# Editing a minibinder against a bacterial CaMKII association-domain protein

The binder covers a surface where an acidic helix lies beside a hydrophobic patch and neighbouring loops. The target is a bacterial protein containing a calcium/calmodulin-dependent protein kinase II association domain, and the binder is a 74-residue helical miniprotein. All structures and binding effects here are model predictions, so experiments might show something different.

Target: MTKNDIEALFDEWNGALQSGDPAHVTALYERDAILLPTISNQVRHNHAEISDYFSDFLALGPWGRIDEANIRRFDGLAINSGIYTFQFNDGSSVQARFSFVYRWNGSRWMIIEHHSSRLPECGQPG

Starting binder: MSRREYVRFADRILRRAFRLARRVARLGSGKPRLRKEFYRAMFRLIMMVMEGASPSAVRAEFRRLRRLARELLS

Modelled complex:
């Protein structure tokens, strides 16, 4: 296994953000995946709640980039943890610490947990 | 106000704010300084809610956001 296939999962997720359709993003998550999202204090526990979050987040026009990635693989699981930055259509940005946990389902990697928290030491909002 | 009551209050405000943001996003280009002010107000409102700002402060920021949206959508 190479780290390149796990790196590509972020690109797929980021591309789904740019589709403008919350369903495309939500489809990358398992049905009972847990999302701890960047711009909400509410934990999301299923596809309906995850899709509701992305209907809001996508309204801001996010485009993401990895600032630092740390990929580890554990028998059918893969974890990518690090820092990423979202840029939005108006030029504002949010930097956050993240973890994506992926599980192989026999055909593809699915997100089973995603934690994203704004950096506590970030500067003034842009 | 209880934590549960605050969450429901904040959810109502943010749903309204994001409806405005979706309308502003559909406009495309035009009035770039005003659009930037709108998104700055959006992020401030989101951060205020996440930090537990008082309901009166949250409502005031939402009213400012709504005024910016009205000008953009006019």
């Amino acid at each position: 296994m190479t780290k390149n296939d796990i790196e590509a999962l972020f690109d797929e997720w980021n591309g789904a953000l740019q589709s403008g359709d919350p369903a495309h993003v939500t489809a990358l998550y398992e049905r009972d995946a847990i999302l701890l999202p960047t711009i909400s204090n509410q934990v999301r526990h299923n596809h309906a709640e995850i899709s509701d979050y992305f209907s809001d987040f996508l309204a801001l026009g996010p485009w993401g980039r990895i600032d630092e990635a740390n990929i580890r693989r554990f028998d059918g699981l893969a974890i990518n943890s690090g820092i990423y930055t979202f840029q939005f259509n108006d030029g504002s940005s949010v930097q956050a610490r993240f973890s994506f946990v992926y599980r192989w389902n026999g055909s593809r990697w699915m997100i089973i947990e995603h934690h994203s928290s704004r950096l506590p030491e970030c500067g003034q909002p842009g | 106000m209880s934590r549960r009551e605050y969450v429901r209050f904040a959810d109502r405000i943010l749903r309204r704010a994001f409806r405005l943001a979706r309308r502003v996003a559909r406009l495309g280009s035009g009035k770039p300084r005003l659009r930037k002010e709108f998104y700055r107000a959006m992020f401030r409102l989101i951060m205020m809610v996440m930090e537990g700002a008082s309901p009166s402060a949250v409502r005031a920021e939402f009213r400012r956001l709504r005024r910016l949206a009205r000008e953009l959508l006019s």

The binder's first helix faces target Asp52, Asp56, Ala59 and Leu60. Its second reaches target Ile39, Asn41, Leu60, Phe88, Asp90, Val94 and Arg118. Each step edits the working design, the best so far, and is compared with it.

## Step 1: p.Phe43Leu

Does p.Phe43Leu weaken or strengthen association with the target?

Prediction: It does neither. In the second helix, Phe43 rests against target Leu60, Phe88 and Val94, while the smaller leucine reaches only Phe88. Binder Met42 now meets Leu60, which may compensate. The working design keeps phenylalanine.

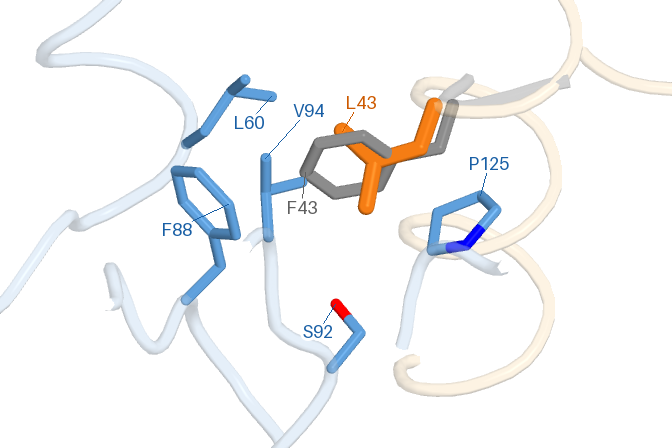
Close-up of p.Phe43Leu near target Leu60, Phe88 and Val94, with the old side chain gray, the new one orange and target residues blue. Only one of the repeated predictions is pictured each time, with dashes for its possible hydrogen bonds; the discussion ignores those that don't recur across predictions.

## Step 2: p.Phe43Ile + p.Met50Leu

Is binding increased, decreased or unchanged by p.Phe43Ile + p.Met50Leu?

Prediction: Decreased. Ile43 retains target Leu60 and Phe88 but loses Val94. Met50, also in the second helix, lies against target Ile39 and Asn41 and makes a backbone hydrogen bond to Asn41. Leucine gives these up for target Arg118. Either edit could be responsible, and neither is kept.

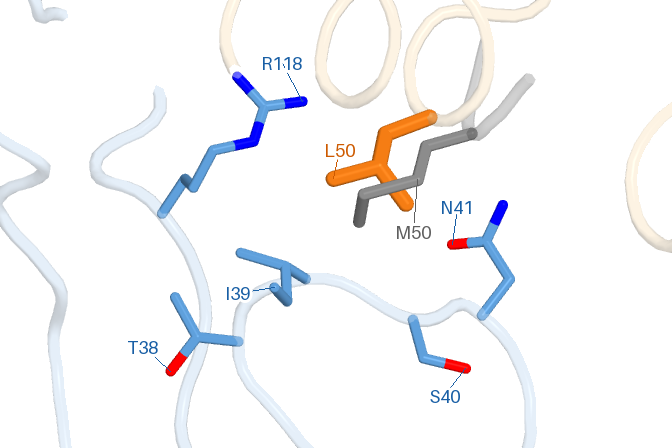
Close-up of p.Met50Leu with target Ile39, Asn41 and Arg118.

## Step 3: p.Arg22Tyr

Can you tell whether p.Arg22Tyr improves or worsens binding?

Prediction: It worsens it greatly. Arg22, in the first helix, forms a salt bridge with target Asp56 and touches Ala59. Tyrosine cannot supply that positive charge. The variant has no reliable pose and is dropped.

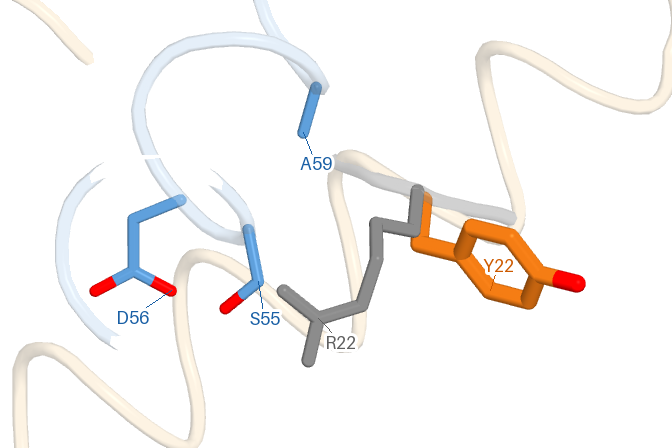
Close-up of p.Arg22Tyr laid onto the working design's pose, with target Ser55, Asp56 and Ala59.

## Step 4: p.Arg22Ala

Does p.Arg22Ala strengthen or weaken the association?

Prediction: It weakens it sharply, with no dependable placement on the target. Since both small and bulky replacements fare poorly, the missing charge beside target Asp56 is a likelier cause than crowding. Arginine stays.

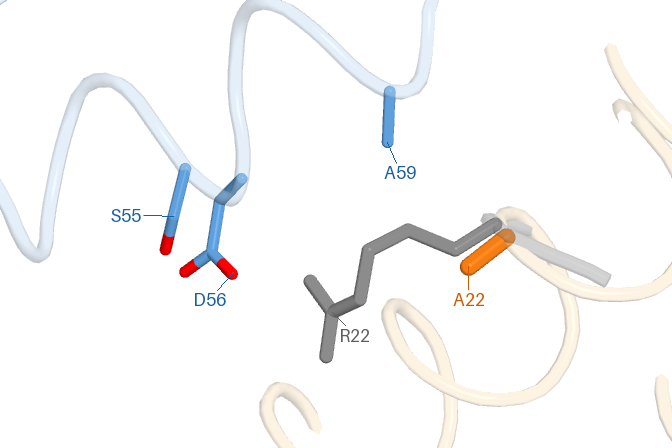
Close-up of p.Arg22Ala laid onto the working design's pose, with target Ser55, Asp56 and Ala59.

## Step 5: p.Arg15Val + p.Ile46Thr

How would you classify binding after p.Arg15Val + p.Ile46Thr: increased, decreased or unchanged?

Prediction: Greatly decreased, with an uncertain pose. Valine removes the first-helix charge that pairs with target Asp52. Threonine puts a smaller, polar group where the second helix meets hydrophobic target Ile39. Their effects cannot be separated, and both are discarded.

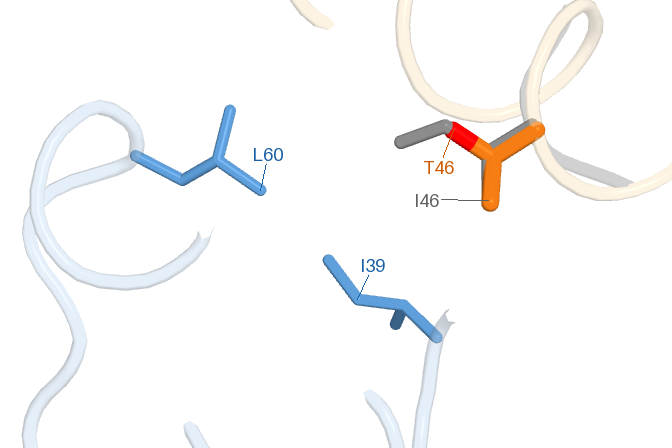
Close-up of p.Ile46Thr laid onto the working design's pose, with target Ile39 and Leu60.

## Step 6: p.Val7Gln + p.Leu27Met

Does p.Val7Gln + p.Leu27Met improve or worsen binding?

Prediction: It improves it. Both positions are in the first helix. Val7 only grazes target Gln42, whereas the longer, polar glutamine settles against it. Position 27 has no lasting target contact before or after. Binder Asp11 also gains a hydrogen bond to Gln42, and Met50 reaches target Ser40. Better contact with this loop may explain the gain, though neither edit is tested alone. Both enter the working design.

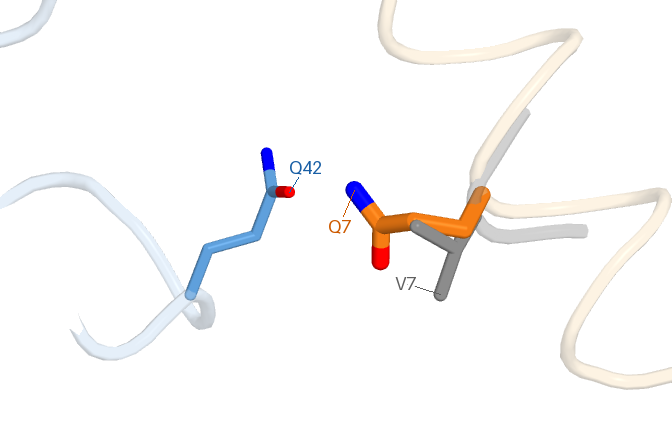
Close-up of p.Val7Gln with target Gln42.

## Step 7: p.Met50Gln

Is the association weaker or stronger with p.Met50Gln?

Prediction: Much weaker. Glutamine hydrogen-bonds to target Arg118 and the backbone of Thr38, but loses methionine's packing along target Ile39, Ser40 and Asn41 and its backbone bond to Asn41. New polar bonds apparently cannot replace that fit. Methionine stays.

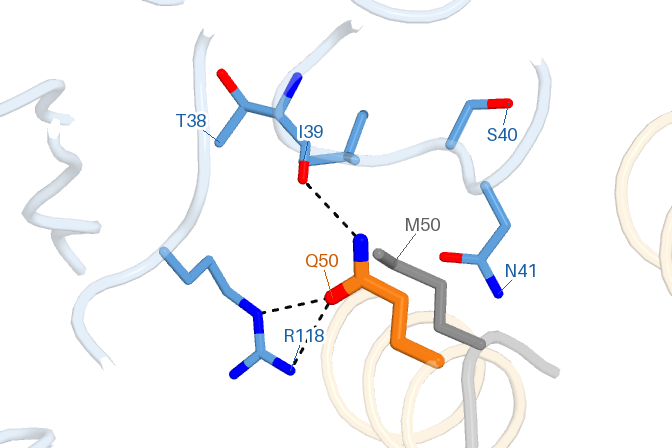
Close-up of p.Met50Gln with target Thr38, Ile39, Ser40, Asn41 and Arg118.

## Step 8: p.Arg22Asn

Does p.Arg22Asn leave binding increased, decreased or unchanged?

Prediction: Greatly decreased. The salt bridge to target Asp56 disappears, and the short, neutral asparagine only brushes target Ser55 and Ala59. Polarity alone seems insufficient, and the edit is dropped.

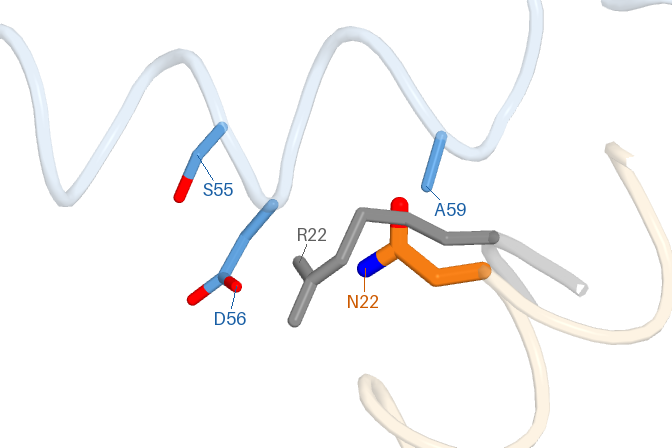
Close-up of p.Arg22Asn with target Ser55, Asp56 and Ala59.

## Step 9: p.Tyr39Thr + p.Met50Ser

Can you tell whether p.Tyr39Thr + p.Met50Ser helps or hurts binding?

Prediction: It hurts badly, leaving no trustworthy pose. Tyr39, in the second helix, lies against target Leu60, Asn89 and Asp90 and hydrogen-bonds to Asn89, while Met50 covers the target's Ile39 loop. Shortening both probably removes too much packing. Neither edit is kept.

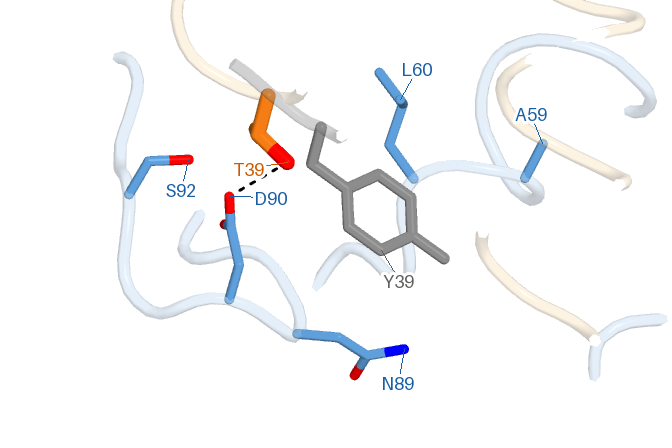
Close-up of p.Tyr39Thr with target Leu60, Asn89 and Asp90.

## Step 10: p.Arg15Lys

Does p.Arg15Lys weaken or strengthen the association?

Prediction: It strengthens it. Arginine pairs with target Asp52 alone, while lysine bridges Asp52 and Asp56. Engaging neighbouring turns of the acidic helix appears to outweigh the loss of binder Tyr39's hydrogen bond to target Asn89. Lys15 joins the working design.

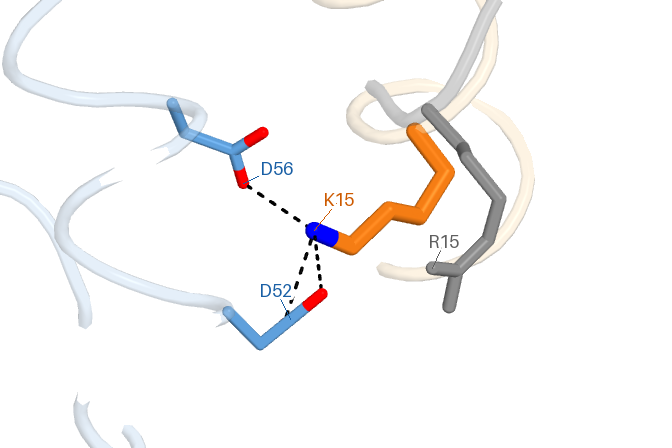
Close-up of p.Arg15Lys with target Asp52 and Asp56.

## Step 11: p.Phe43Ile + p.Met50Ser

Is binding increased, decreased or unchanged with p.Phe43Ile + p.Met50Ser?

Prediction: Greatly decreased, and the binder's position becomes uncertain. Phe43 here contacts target Leu60, Phe88 and Pro125, while Met50 contacts target Ile39 and Asn41. The pair fares worse than its leucine counterpart in step 2, hinting that serine is too small or polar at position 50, although the working design has since changed. Both edits are dropped.

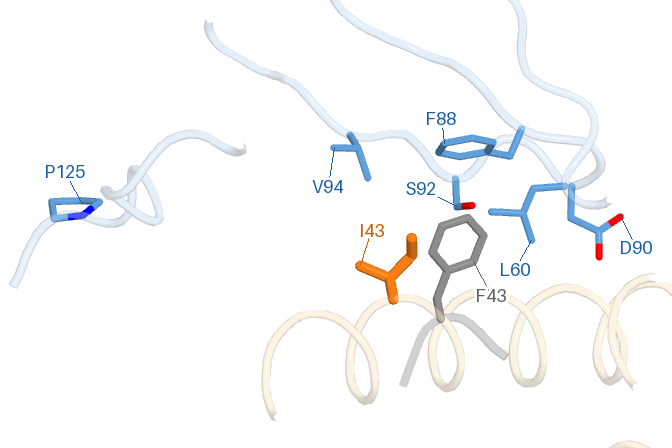
Close-up of p.Phe43Ile with target Leu60, Phe88 and Pro125.

## Step 12: p.Arg22Thr

Can you tell whether p.Arg22Thr improves or worsens binding?

Prediction: It worsens it, though less severely than the earlier replacements here. In this working design, Arg22 only skims target Ser55, Asp56 and Ala59, and threonine skims Ala59 alone. Such faint contacts explain little, but a positive charge near the acidic helix may still help. Arginine stays.

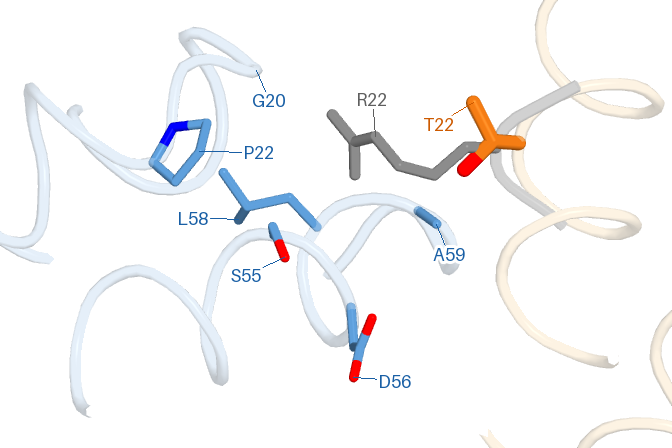
Close-up of p.Arg22Thr with target Ser55, Asp56 and Ala59.

## Step 13: p.Lys15Asn

Does p.Lys15Asn loosen or tighten the association?

Prediction: It loosens it greatly, and no convincing pose emerges. Asparagine cannot reproduce lysine's salt bridges to target Asp52 and Asp56. This single edit suggests that position 15 needs positive charge and reach. Lysine stays.

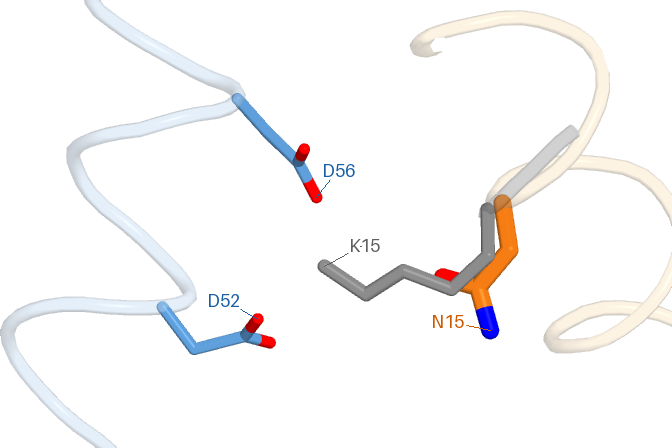
Close-up of p.Lys15Asn with target Asp52 and Asp56.

## Step 14: p.Glu51Val

How would you classify binding after p.Glu51Val: increased, decreased or unchanged?

Prediction: Greatly decreased. Glu51, in the second helix, forms a salt bridge with target Arg118, while the short, nonpolar valine makes no stable target contact. This basic part of the surface seems to need an acidic partner, and glutamate stays.

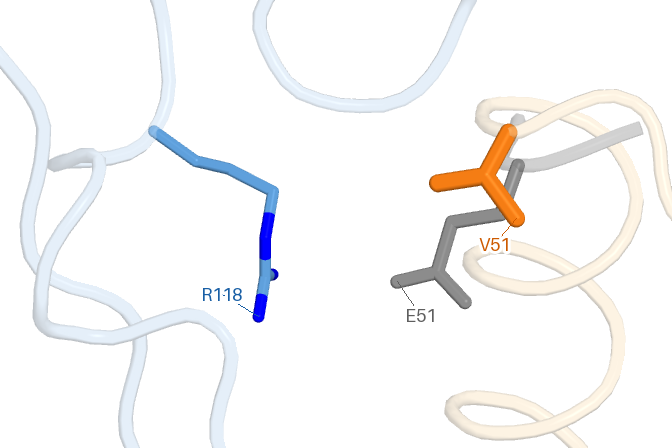
Close-up of p.Glu51Val with target Arg118.

## Step 15: p.Met47Phe

Can you tell whether p.Met47Phe improves or worsens binding?

Prediction: It improves it. Met47, in the second helix, rests on target Arg118. Phenylalanine keeps that contact and adds target Val94, its broad ring plausibly covering these strand residues more fully. Binder Tyr39 also regains its hydrogen bond to target Asn89. Phe47 enters the working design.

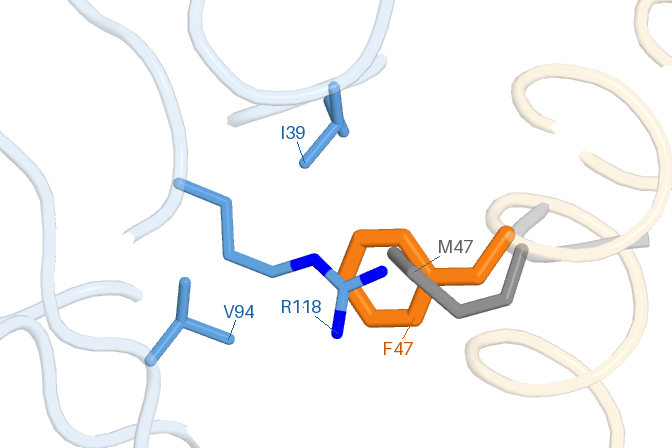
Close-up of p.Met47Phe with target Ile39, Val94 and Arg118.

## Step 16: p.Phe43Leu

With Phe47 present, does p.Phe43Leu weaken or strengthen the association?

Prediction: It does neither. Leucine keeps target Phe88 and loses Leu60, which binder Met42 again picks up. Binder Phe47 also reaches target Ile39. Neighbouring side chains seem to make up the difference, and the working design retains Phe43.

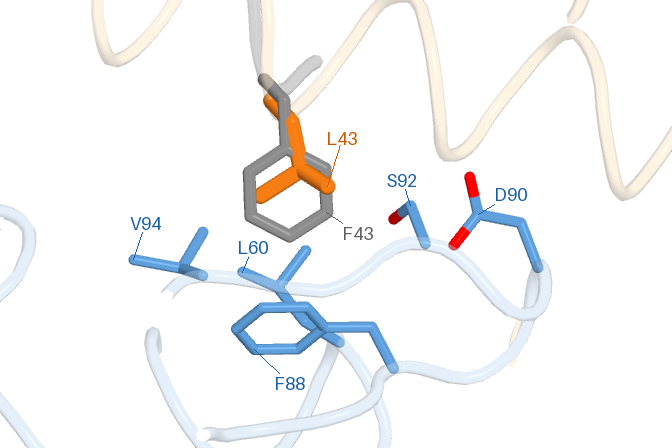
Close-up of p.Phe43Leu with target Leu60, Phe88 and Val94.

## Step 17: p.Phe18Leu

Is binding increased, decreased or unchanged by p.Phe18Leu?

Prediction: Greatly decreased. Both side chains reach from the first helix to target Asp56 and Leu60, although binder Tyr39 loses Leu60 in the variant. The contacts do not fully explain so large a drop, and the ring may support the surrounding packing. Phe18 stays.

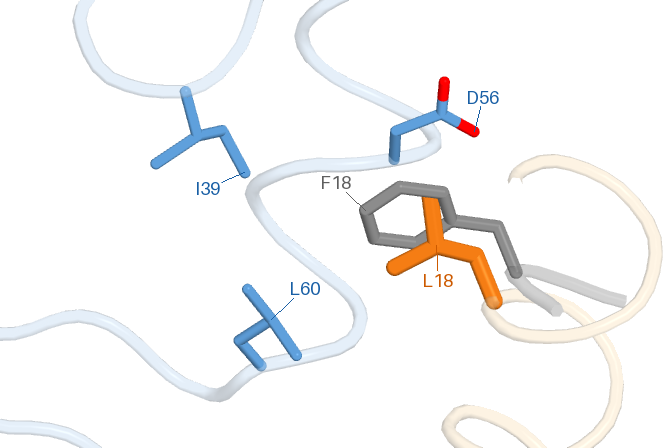
Close-up of p.Phe18Leu with target Ile39, Asp56 and Leu60.

## Step 18: p.Ala21Ser + p.Tyr39Gln

Does p.Ala21Ser + p.Tyr39Gln improve or worsen binding?

Prediction: It worsens it. Position 21, in the first helix, just grazes target Ala59 either way. Gln39 keeps target Leu60 and Asp90 and hydrogen-bonds to Leu60's backbone, but loses Asn89. Losing the tyrosine is a plausible cause, although serine may contribute. Neither edit is kept.

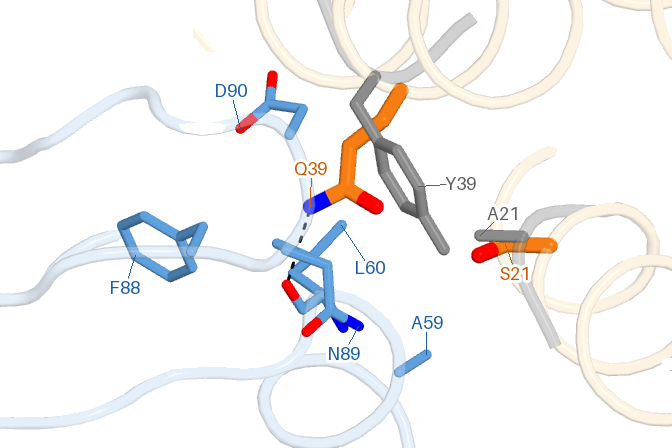
Close-up of p.Ala21Ser + p.Tyr39Gln with target Ala59, Leu60, Asn89 and Asp90.

## What the target wants from a binder

The best design carries p.Val7Gln + p.Arg15Lys + p.Leu27Met + p.Met47Phe. Its predicted binding is far better than the starting binder's, and its interface is confidently modelled.

Final binder: MSRREYQRFADRILKRAFRLARRVARMGSGKPRLRKEFYRAMFRLIFMVMEGASPSAVRAEFRRLRRLARELLS

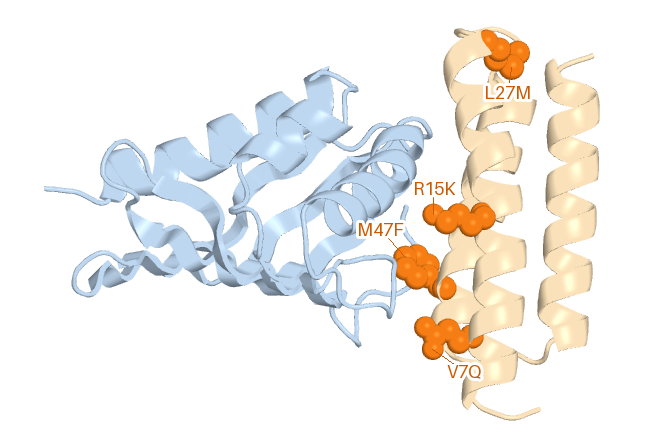
The final complex, with the target pale blue, the binder pale orange and side chains that differ from the start as orange spheres.

The predictions favor complementary charges: binder Lys15 and Arg22 facing target Asp52 and Asp56, and binder Glu51 facing target Arg118.

They also favor large packing side chains: binder Phe18 against target Asp56 and Leu60, Phe47 across target Val94 and Arg118, and Met50 along the target's Ile39 loop. Binder position 43 accepts phenylalanine or leucine against target Phe88. Evidence for binder Tyr39 by target Asn89, Ile46 on target Ile39, and Gln7 with Met27 comes only from paired edits.

The changes to avoid, according to these predictions, are neutralizing binder positions 15, 22 or 51, shrinking Phe18 to leucine, and trading Met50's packing for polar contacts.